# Minibinder variants against a Rhabditomorpha RGS domain-containing protein

The target is an RGS domain-containing protein from Rhabditomorpha.

Target sequence: MVHYRPSYEIVYGWSQSFDNLMKNRIGQKYFAEFLKGEYSDENILFWQACEELKREKNSEKIEEKARIIYEDFISILSPKEVSLDSRVREIVNSNMSRPSASTFDEAQNQIYTLMQRDSYPRFLASTLYKNMIGNHGMLEEV

Starting binder sequence: SREEAIEITEKLIEYLEFKLFKQHRQHAYLVRENDPDAEEAKERIKMIITIIEILKEILSALQ

The two are predicted to dock like this:
């Protein structure tokens, strides 16, 4: 019988490092919910899509997924465009001539850093996280 | 049609105003981090504002 909520130790661990939060699938879910409330969930969606690309082994599927990621998150026309500096955007554009599992590594690292330095401190201060940590062991969320 | 052109122009302005909001937030982040790309973000803000102003003039002319 597995409980439906992460343990206190796991939730507390999310505050110890951004890596702890992002390694945990439930942590990613709650962080994504927080980002959605700030109109910035494209950042974690992009990061997750890049992780999925890295797991792909078929070269034709890699090219297909990379093109979808570009259209959804890199294109300036996309409503889910992530914020990249020009150097990183040029690296991505150059990589698109021959996409690989690593096509977006530089962009992914920049977005990870953005989330870690900007969104993550606000998540830890949010009522969402505080309710999870302060009310652990209680069935408050129905 | 003229009505369709009005609708498309209005939606494009709304879309760019949301992009402008996000670009201001990114610029503030880059400034806080002392990132030299803050200047490029500032130039993108100026470009988006200019495009919005042009679209508003087009919208006015369509109405």
């Amino acid at each position: 019988m597995v409980h439906y909520r992460p343990s206190y130790e796991i939730v507390y661990g999310w505050s110890q490092s951004f890596d702890n939060l992002m390694k945990n699938r439930i942590g990613q879910k709650y962080f994504a919910e927080f980002l959605k409330g700030e109109y910035s969930d494209e950042n974690i969606l992009f990061w997750q899509a890049c992780e999925e690309l890295k797991r792909e082994k078929n070269s034709e599927k890699i090219e297909e997924k990379a093109r979808i990621i570009y259209e959804d998150f890199i294109s300036i026309l996309s409503p889910k465009e992530v914020s990249l500096d020009s150097r990183v955007r040029e690296i991505v554009n150059s990589n698109m001539s021959r996409p690989s599992a690593s096509t977006f590594d530089e962009a992914q690292n920049q977005i990870y850093t953005l989330m870690q330095r900007d969104s993550y401190p606000r998540f830890l201060a949010s009522t969402l996280y505080k309710n999870m940590i302060g009310n652990h062991g209680m069935l408050e969320e129905v | 049609s003229r009505e369709e052109a009005i609708e498309i122009t209005e939606k494009l302005i709304e879309y760019l105003e949301f992009k402008l909001f996000k670009q201001h937030r990114q610029h503030a982040y880059l400034v806080r981090e002392n990132d030299p790309d803050a200047e490029e973000a500032k130039e993108r803000i100026k470009m988006i504002i200019t495009i919005i102003e042009i679209l508003k003039e087009i919208l006015s002319a369509l109405q």

All structures and effects described here are predictions from a model, and none has been measured in the laboratory.

## Ser60→Lys

Ser60→Lys leaves predicted binding about the same. Neither side chain, near the end of the binder's second helix, keeps in contact with the target. Binder Tyr15 loses a hydrogen bond to the backbone of target Ser78 at no apparent cost. The starting design remains the template, the best design so far and the basis for the next variant.

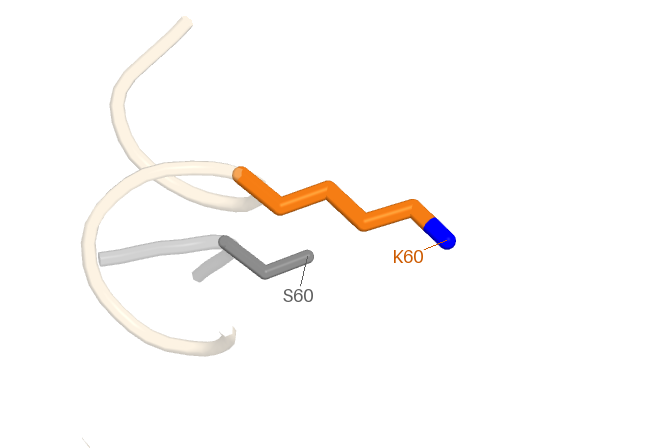
Ser60→Lys, with the old side chain in gray and the new in orange; target residues, otherwise blue, are too distant to appear. Throughout, dashed lines are the polar contacts of just the one model drawn; the description keeps to bonds found in a majority of the models.

## Gln26→Tyr

Gln26→Tyr, in the first helix, is predicted to strengthen binding. Both residues rest against target Ser83, but tyrosine adds a hydrogen bond to the backbone of target Asp85. Its rigid ring may fill this site better than the flexible glutamine. This variant becomes the template.

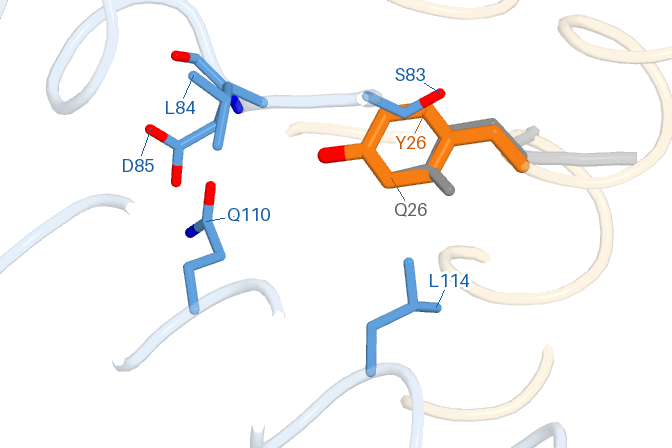
Gln26→Tyr with target Ser83, Leu84, Asp85, Gln110 and Leu114.

## Lys22→Asn

With Lys22→Asn, predicted affinity decreases sharply. The first-helix lysine forms a salt bridge with target Glu42 and a hydrogen bond to the backbone of target Tyr39, whereas the mutant cannot be placed reliably on the target. Asparagine probably lacks the reach and charge this site needs. Lys22 stays.

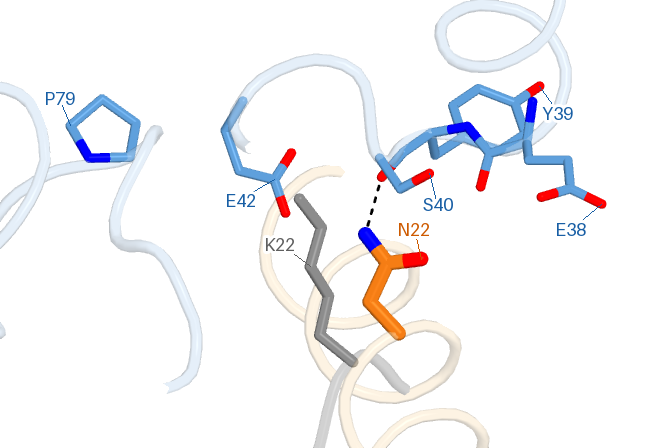
Lys22→Asn with target Glu38, Tyr39, Ser40, Glu42 and Pro79.

## Phe21→Trp/Tyr26→Ile

Phe21→Trp/Tyr26→Ile makes predicted binding much weaker and is dropped. In the template, Phe21 only grazes target Glu38 and Tyr39, while Tyr26 engages target Ser83 and Asp85. The variant yields no dependable bound structure. Added bulk at 21 or the missing ring at 26 could be responsible, but the effects cannot be separated.

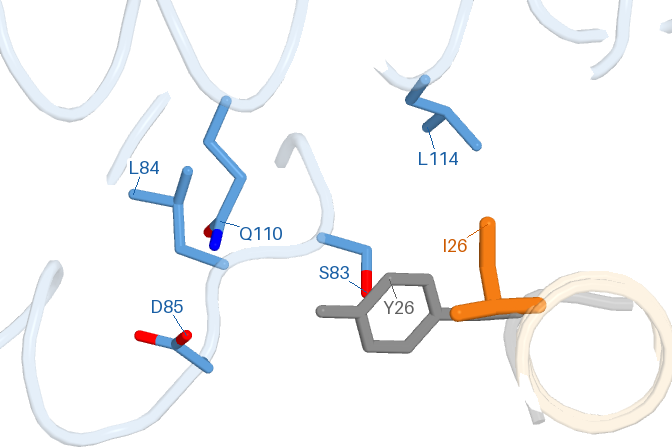
Tyr26→Ile with target Ser83, Leu84, Asp85, Gln110 and Leu114.

## Leu16→Phe

Leu16→Phe has little effect on predicted affinity. Neither residue at this first-helix position makes lasting contact with the target, so the larger hydrophobic surface appears to go unused. The template is unchanged.

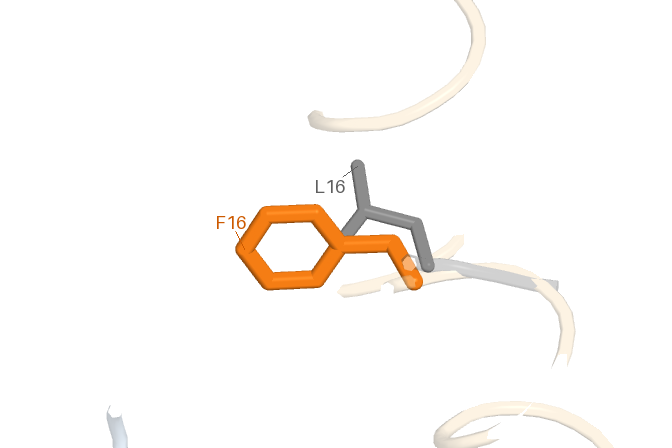
Leu16→Phe, with no target residue near enough to show.

## Phe21→Arg

Phe21→Arg is predicted to weaken binding. Arginine gives up the ring's faint contact with target Glu38 and Tyr39, and binder Arg25 loses its hydrogen bond to the Tyr39 backbone. Phe21, which is retained, may help position Arg25 one helical turn away, where another positive charge could disturb it.

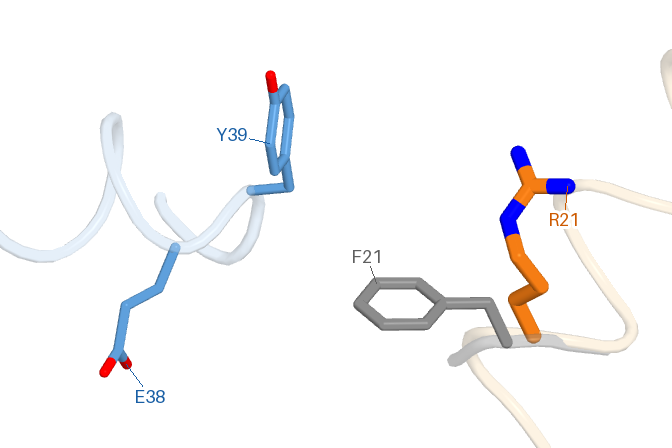
Phe21→Arg beside target Glu38 and Tyr39.

## Asp37→Ala

With Asp37→Ala, in the second helix, predicted affinity increases greatly. The aspartate presses against target Asp85, bringing negative charges together, while alanine only brushes it. Binder Glu40 also settles against target Asp85 and Ser86 and gains a hydrogen bond to the Ser86 backbone. Relief of charge repulsion is the likely cause. The mutation joins Tyr26 in the template.

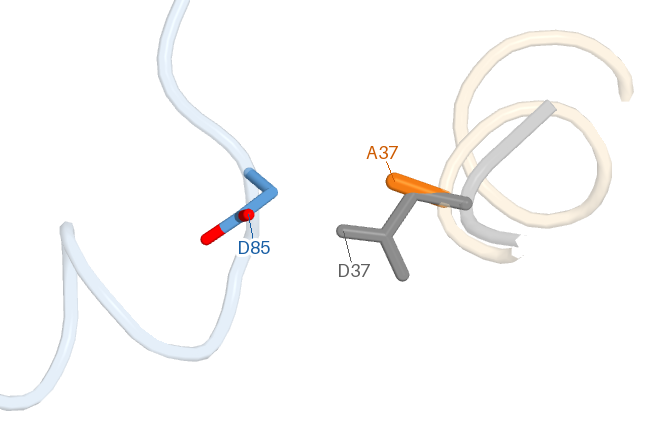
Asp37→Ala beside target Asp85.

## Tyr29→Arg/Glu33→His

Tyr29→Arg/Glu33→His, late in the first helix, is predicted to weaken binding greatly. Arg29 keeps tyrosine's contacts with target Leu114 and Asp118 and adds a salt bridge to Asp118, but lies near the positive target Arg122. His33 touches target Arg117 and hydrogen-bonds to Asp118, without glutamate's salt bridge to Arg117.

Elsewhere, binder Phe18 leaves target Tyr39, and binder Arg25 and Tyr26 lose their hydrogen bonds to the backbones of target Tyr39 and Asp85, respectively. Gains such as a salt bridge from binder Asp35 to Arg117 apparently cannot compensate. Neither mutation can be blamed alone, and neither is kept.

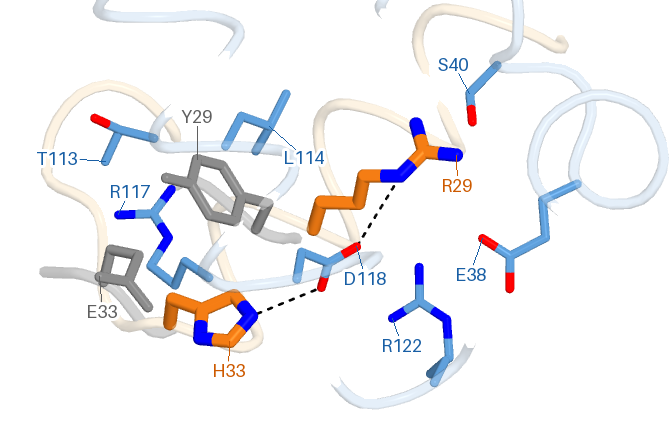
Tyr29→Arg/Glu33→His with target residues including Leu114, Arg117, Asp118 and Arg122.

## Leu16→Phe on the Ala37 template

Leu16→Phe again leaves predicted binding essentially unchanged. Position 16 still has no stable partner on the target, although binder Tyr15 gains a hydrogen bond to the backbone of target Ile76. The template keeps leucine.

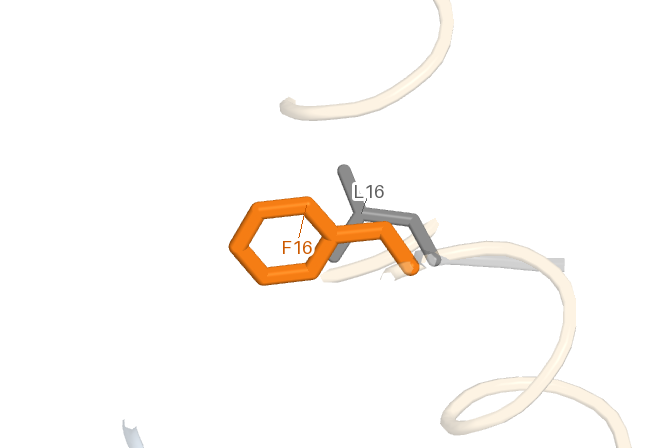
Leu16→Phe, with no target residue within drawing range.

## Tyr26→Trp/Ser60→Lys

Tyr26→Trp/Ser60→Lys roughly matches the template in predicted affinity and is not adopted. Tryptophan keeps the contact with target Ser83 and trades the Asp85 backbone hydrogen bond for packing against target Leu84, Gln110 and Leu114. The broader ring may offset the lost bond. Lys60 stays clear of the interface.

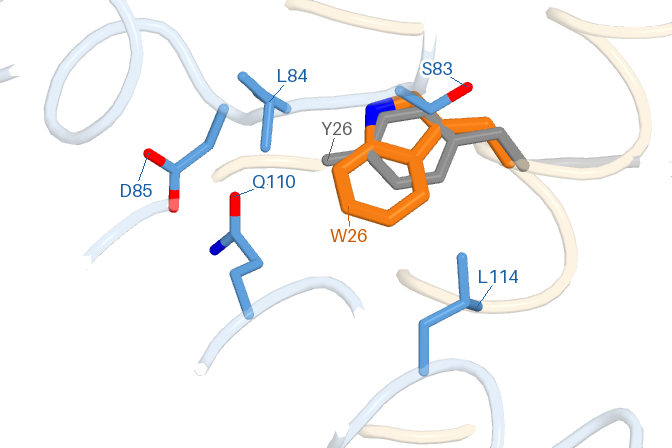
Tyr26→Trp with target Ser83, Leu84, Asp85, Gln110 and Leu114.

## Lys19→Asn

After Lys19→Asn, in the first helix, predicted binding holds steady. Asparagine preserves the hydrogen bonds to the backbones of target Ile76 and Ser78, and replaces the salt bridge to target Glu81 with a hydrogen bond. Binder Lys22 shifts its backbone bonding from target Tyr39 to Pro79 and Glu81. Hydrogen bonding seems to matter more than charge at 19. The template retains lysine.

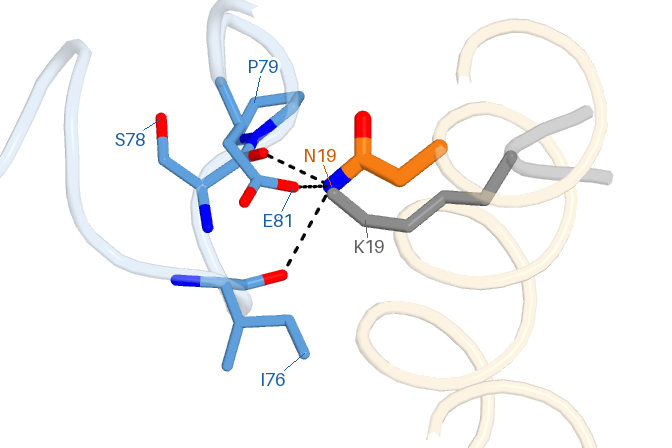
Lys19→Asn with target Ile76, Ser78, Pro79 and Glu81.

## Tyr26→Glu

Tyr26→Glu gives far weaker predicted binding and is discarded. Where tyrosine meets target Ser83 and Asp85, glutamate gives no trustworthy complex to inspect. Plausibly, it both removes aromatic packing and brings an unwelcome negative charge near target Asp85 and Glu42.

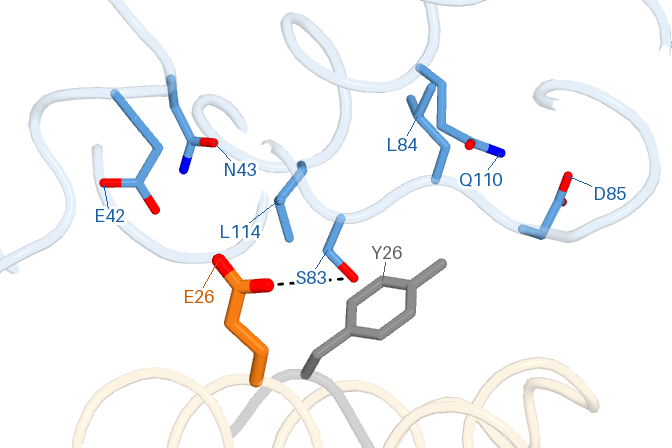
Tyr26→Glu with target residues including Glu42, Ser83, Leu84 and Asp85.

## Lys22→Ala

Lys22→Ala is predicted to weaken binding severely. Alanine has no consistent contact with the target, so the links to target Glu42 and the Tyr39 backbone disappear. Together with the asparagine result, this suggests that a long, positive side chain anchors the binder here. Lys22 remains.

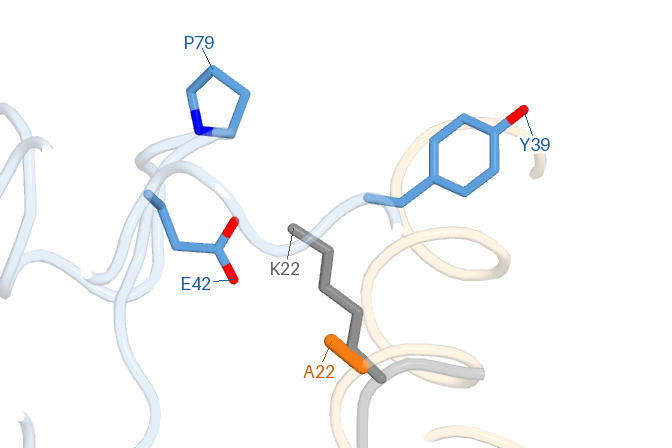
Lys22→Ala with target Tyr39, Glu42 and Pro79.

## Tyr15→Leu/Leu16→Phe

With Tyr15→Leu/Leu16→Phe, predicted binding is stronger. Tyr15 touches target Pro79 and hydrogen-bonds to the backbone of target Leu77. Leu15 instead nestles against both, and Phe16 now reaches target Ile76. Binder Tyr26 also gains contact with target Leu84.

The pair appears to suit this hydrophobic target loop. Phe16 alone is neutral and Leu15 is not tried alone, so the gain could come from leucine or from the combination. Both mutations enter the template.

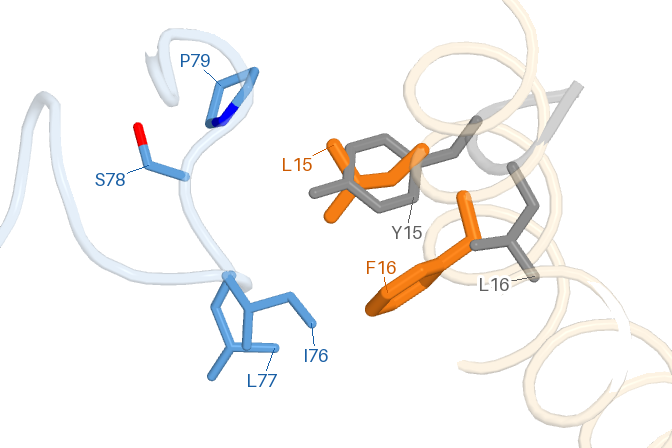
Tyr15→Leu/Leu16→Phe with target Ile76, Leu77, Ser78 and Pro79.

## Ser1→Gly

Ser1→Gly makes no appreciable difference to predicted affinity. The binder's N-terminal residue does not engage the target in either form, and serine stays.

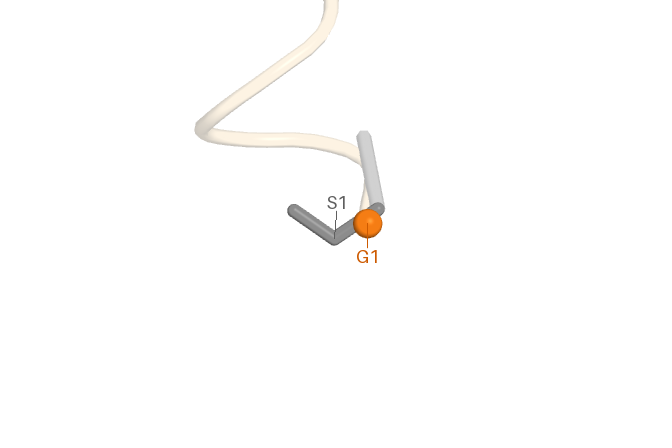
Ser1→Gly, with no target residue close enough to appear.

## Ala37→Ile

Ala37→Ile leaves predicted binding comparable to that of the template, which is retained. Isoleucine contacts target Asp85 more fully than alanine, but binder Tyr26 loses its contacts with target Leu84 and Asp85, and binder Glu33 its packing against target Arg117. Avoiding negative charge at 37 seems more important than size.

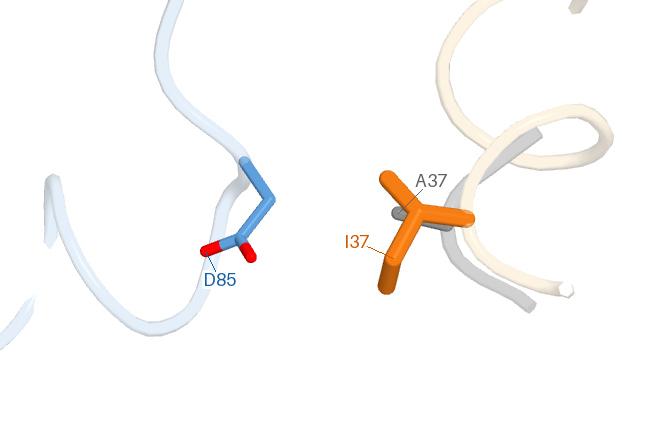
Ala37→Ile beside target Asp85.

## Tyr29→Asn

With Tyr29→Asn, predicted affinity decreases. Tyrosine lies across Leu114, Arg117 and Asp118 on a target helix. Asparagine touches Asp118 and hydrogen-bonds to Arg117 but no longer reaches Leu114, and the salt bridge to Arg117 passes from binder Glu33 to Asp35. A small amide probably cannot replace the ring's broad surface. Tyr29 is kept.

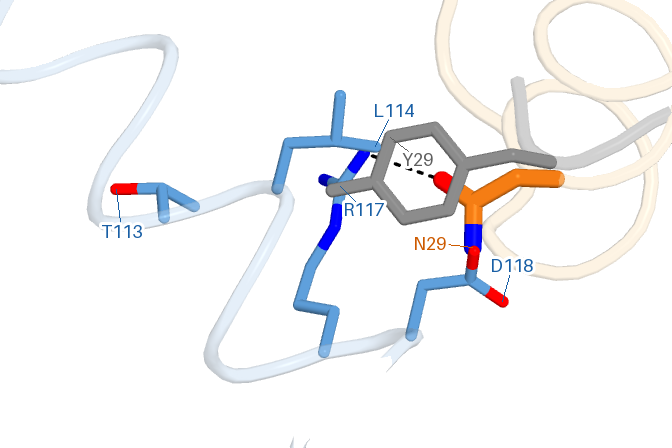
Tyr29→Asn with target Thr113, Leu114, Arg117 and Asp118.

## Tyr26→Trp

Tyr26→Trp on its own leaves predicted affinity about level. Both rings sit against target Ser83 and Leu84. Tryptophan extends to target Gln110 and Leu114 but lacks the hydrogen bond to target Asp85, again suggesting that packing can stand in for that bond. The template keeps tyrosine.

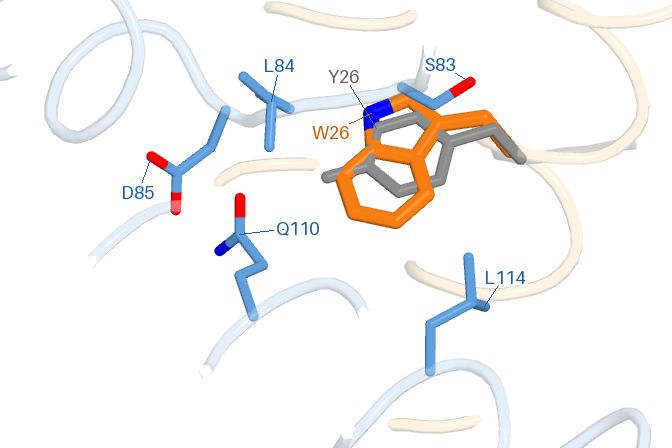
Tyr26→Trp among target Ser83, Leu84, Asp85, Gln110 and Leu114.

## Tyr15→Leu/Leu16→Phe/Gln26→Tyr/Asp37→Ala

The best design overall carries these four mutations, and its predicted binding is much stronger than that of the starting design.

Final binder sequence: SREEAIEITEKLIELFEFKLFKQHRYHAYLVRENDPAAEEAKERIKMIITIIEILKEILSALQ

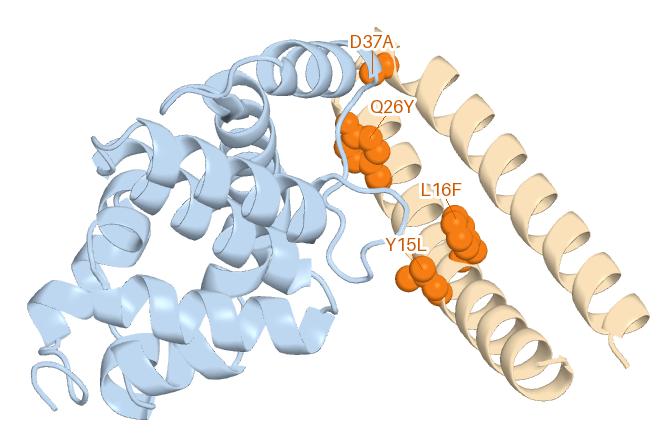
The final complex, with the target in pale blue, the binder in pale orange and side chains that differ from the start as orange spheres.

## What this target wants from a binder

The predictions favor an interface carried mainly by the binder's first helix. They call for a long, positive residue at 22, facing target Glu42, and an aromatic ring at 26, either tyrosine or tryptophan, against target Ser83 and Leu84. Tyrosine at 29 suits the target helix around Leu114, and the hydrophobic Leu15/Phe16 pair suits the target loop from Ile76 to Pro79. Position 19 accepts either lysine or asparagine as a hydrogen-bond donor. On the second helix, position 37 does best uncharged, opposite target Asp85.

The predictions disfavor acidic residues at 26 and 37, short neutral residues at 22, arginine at 21, asparagine at 29 and the Arg29/His33 combination. The mutations at 1 and 60, away from the interface, offer no predicted gain.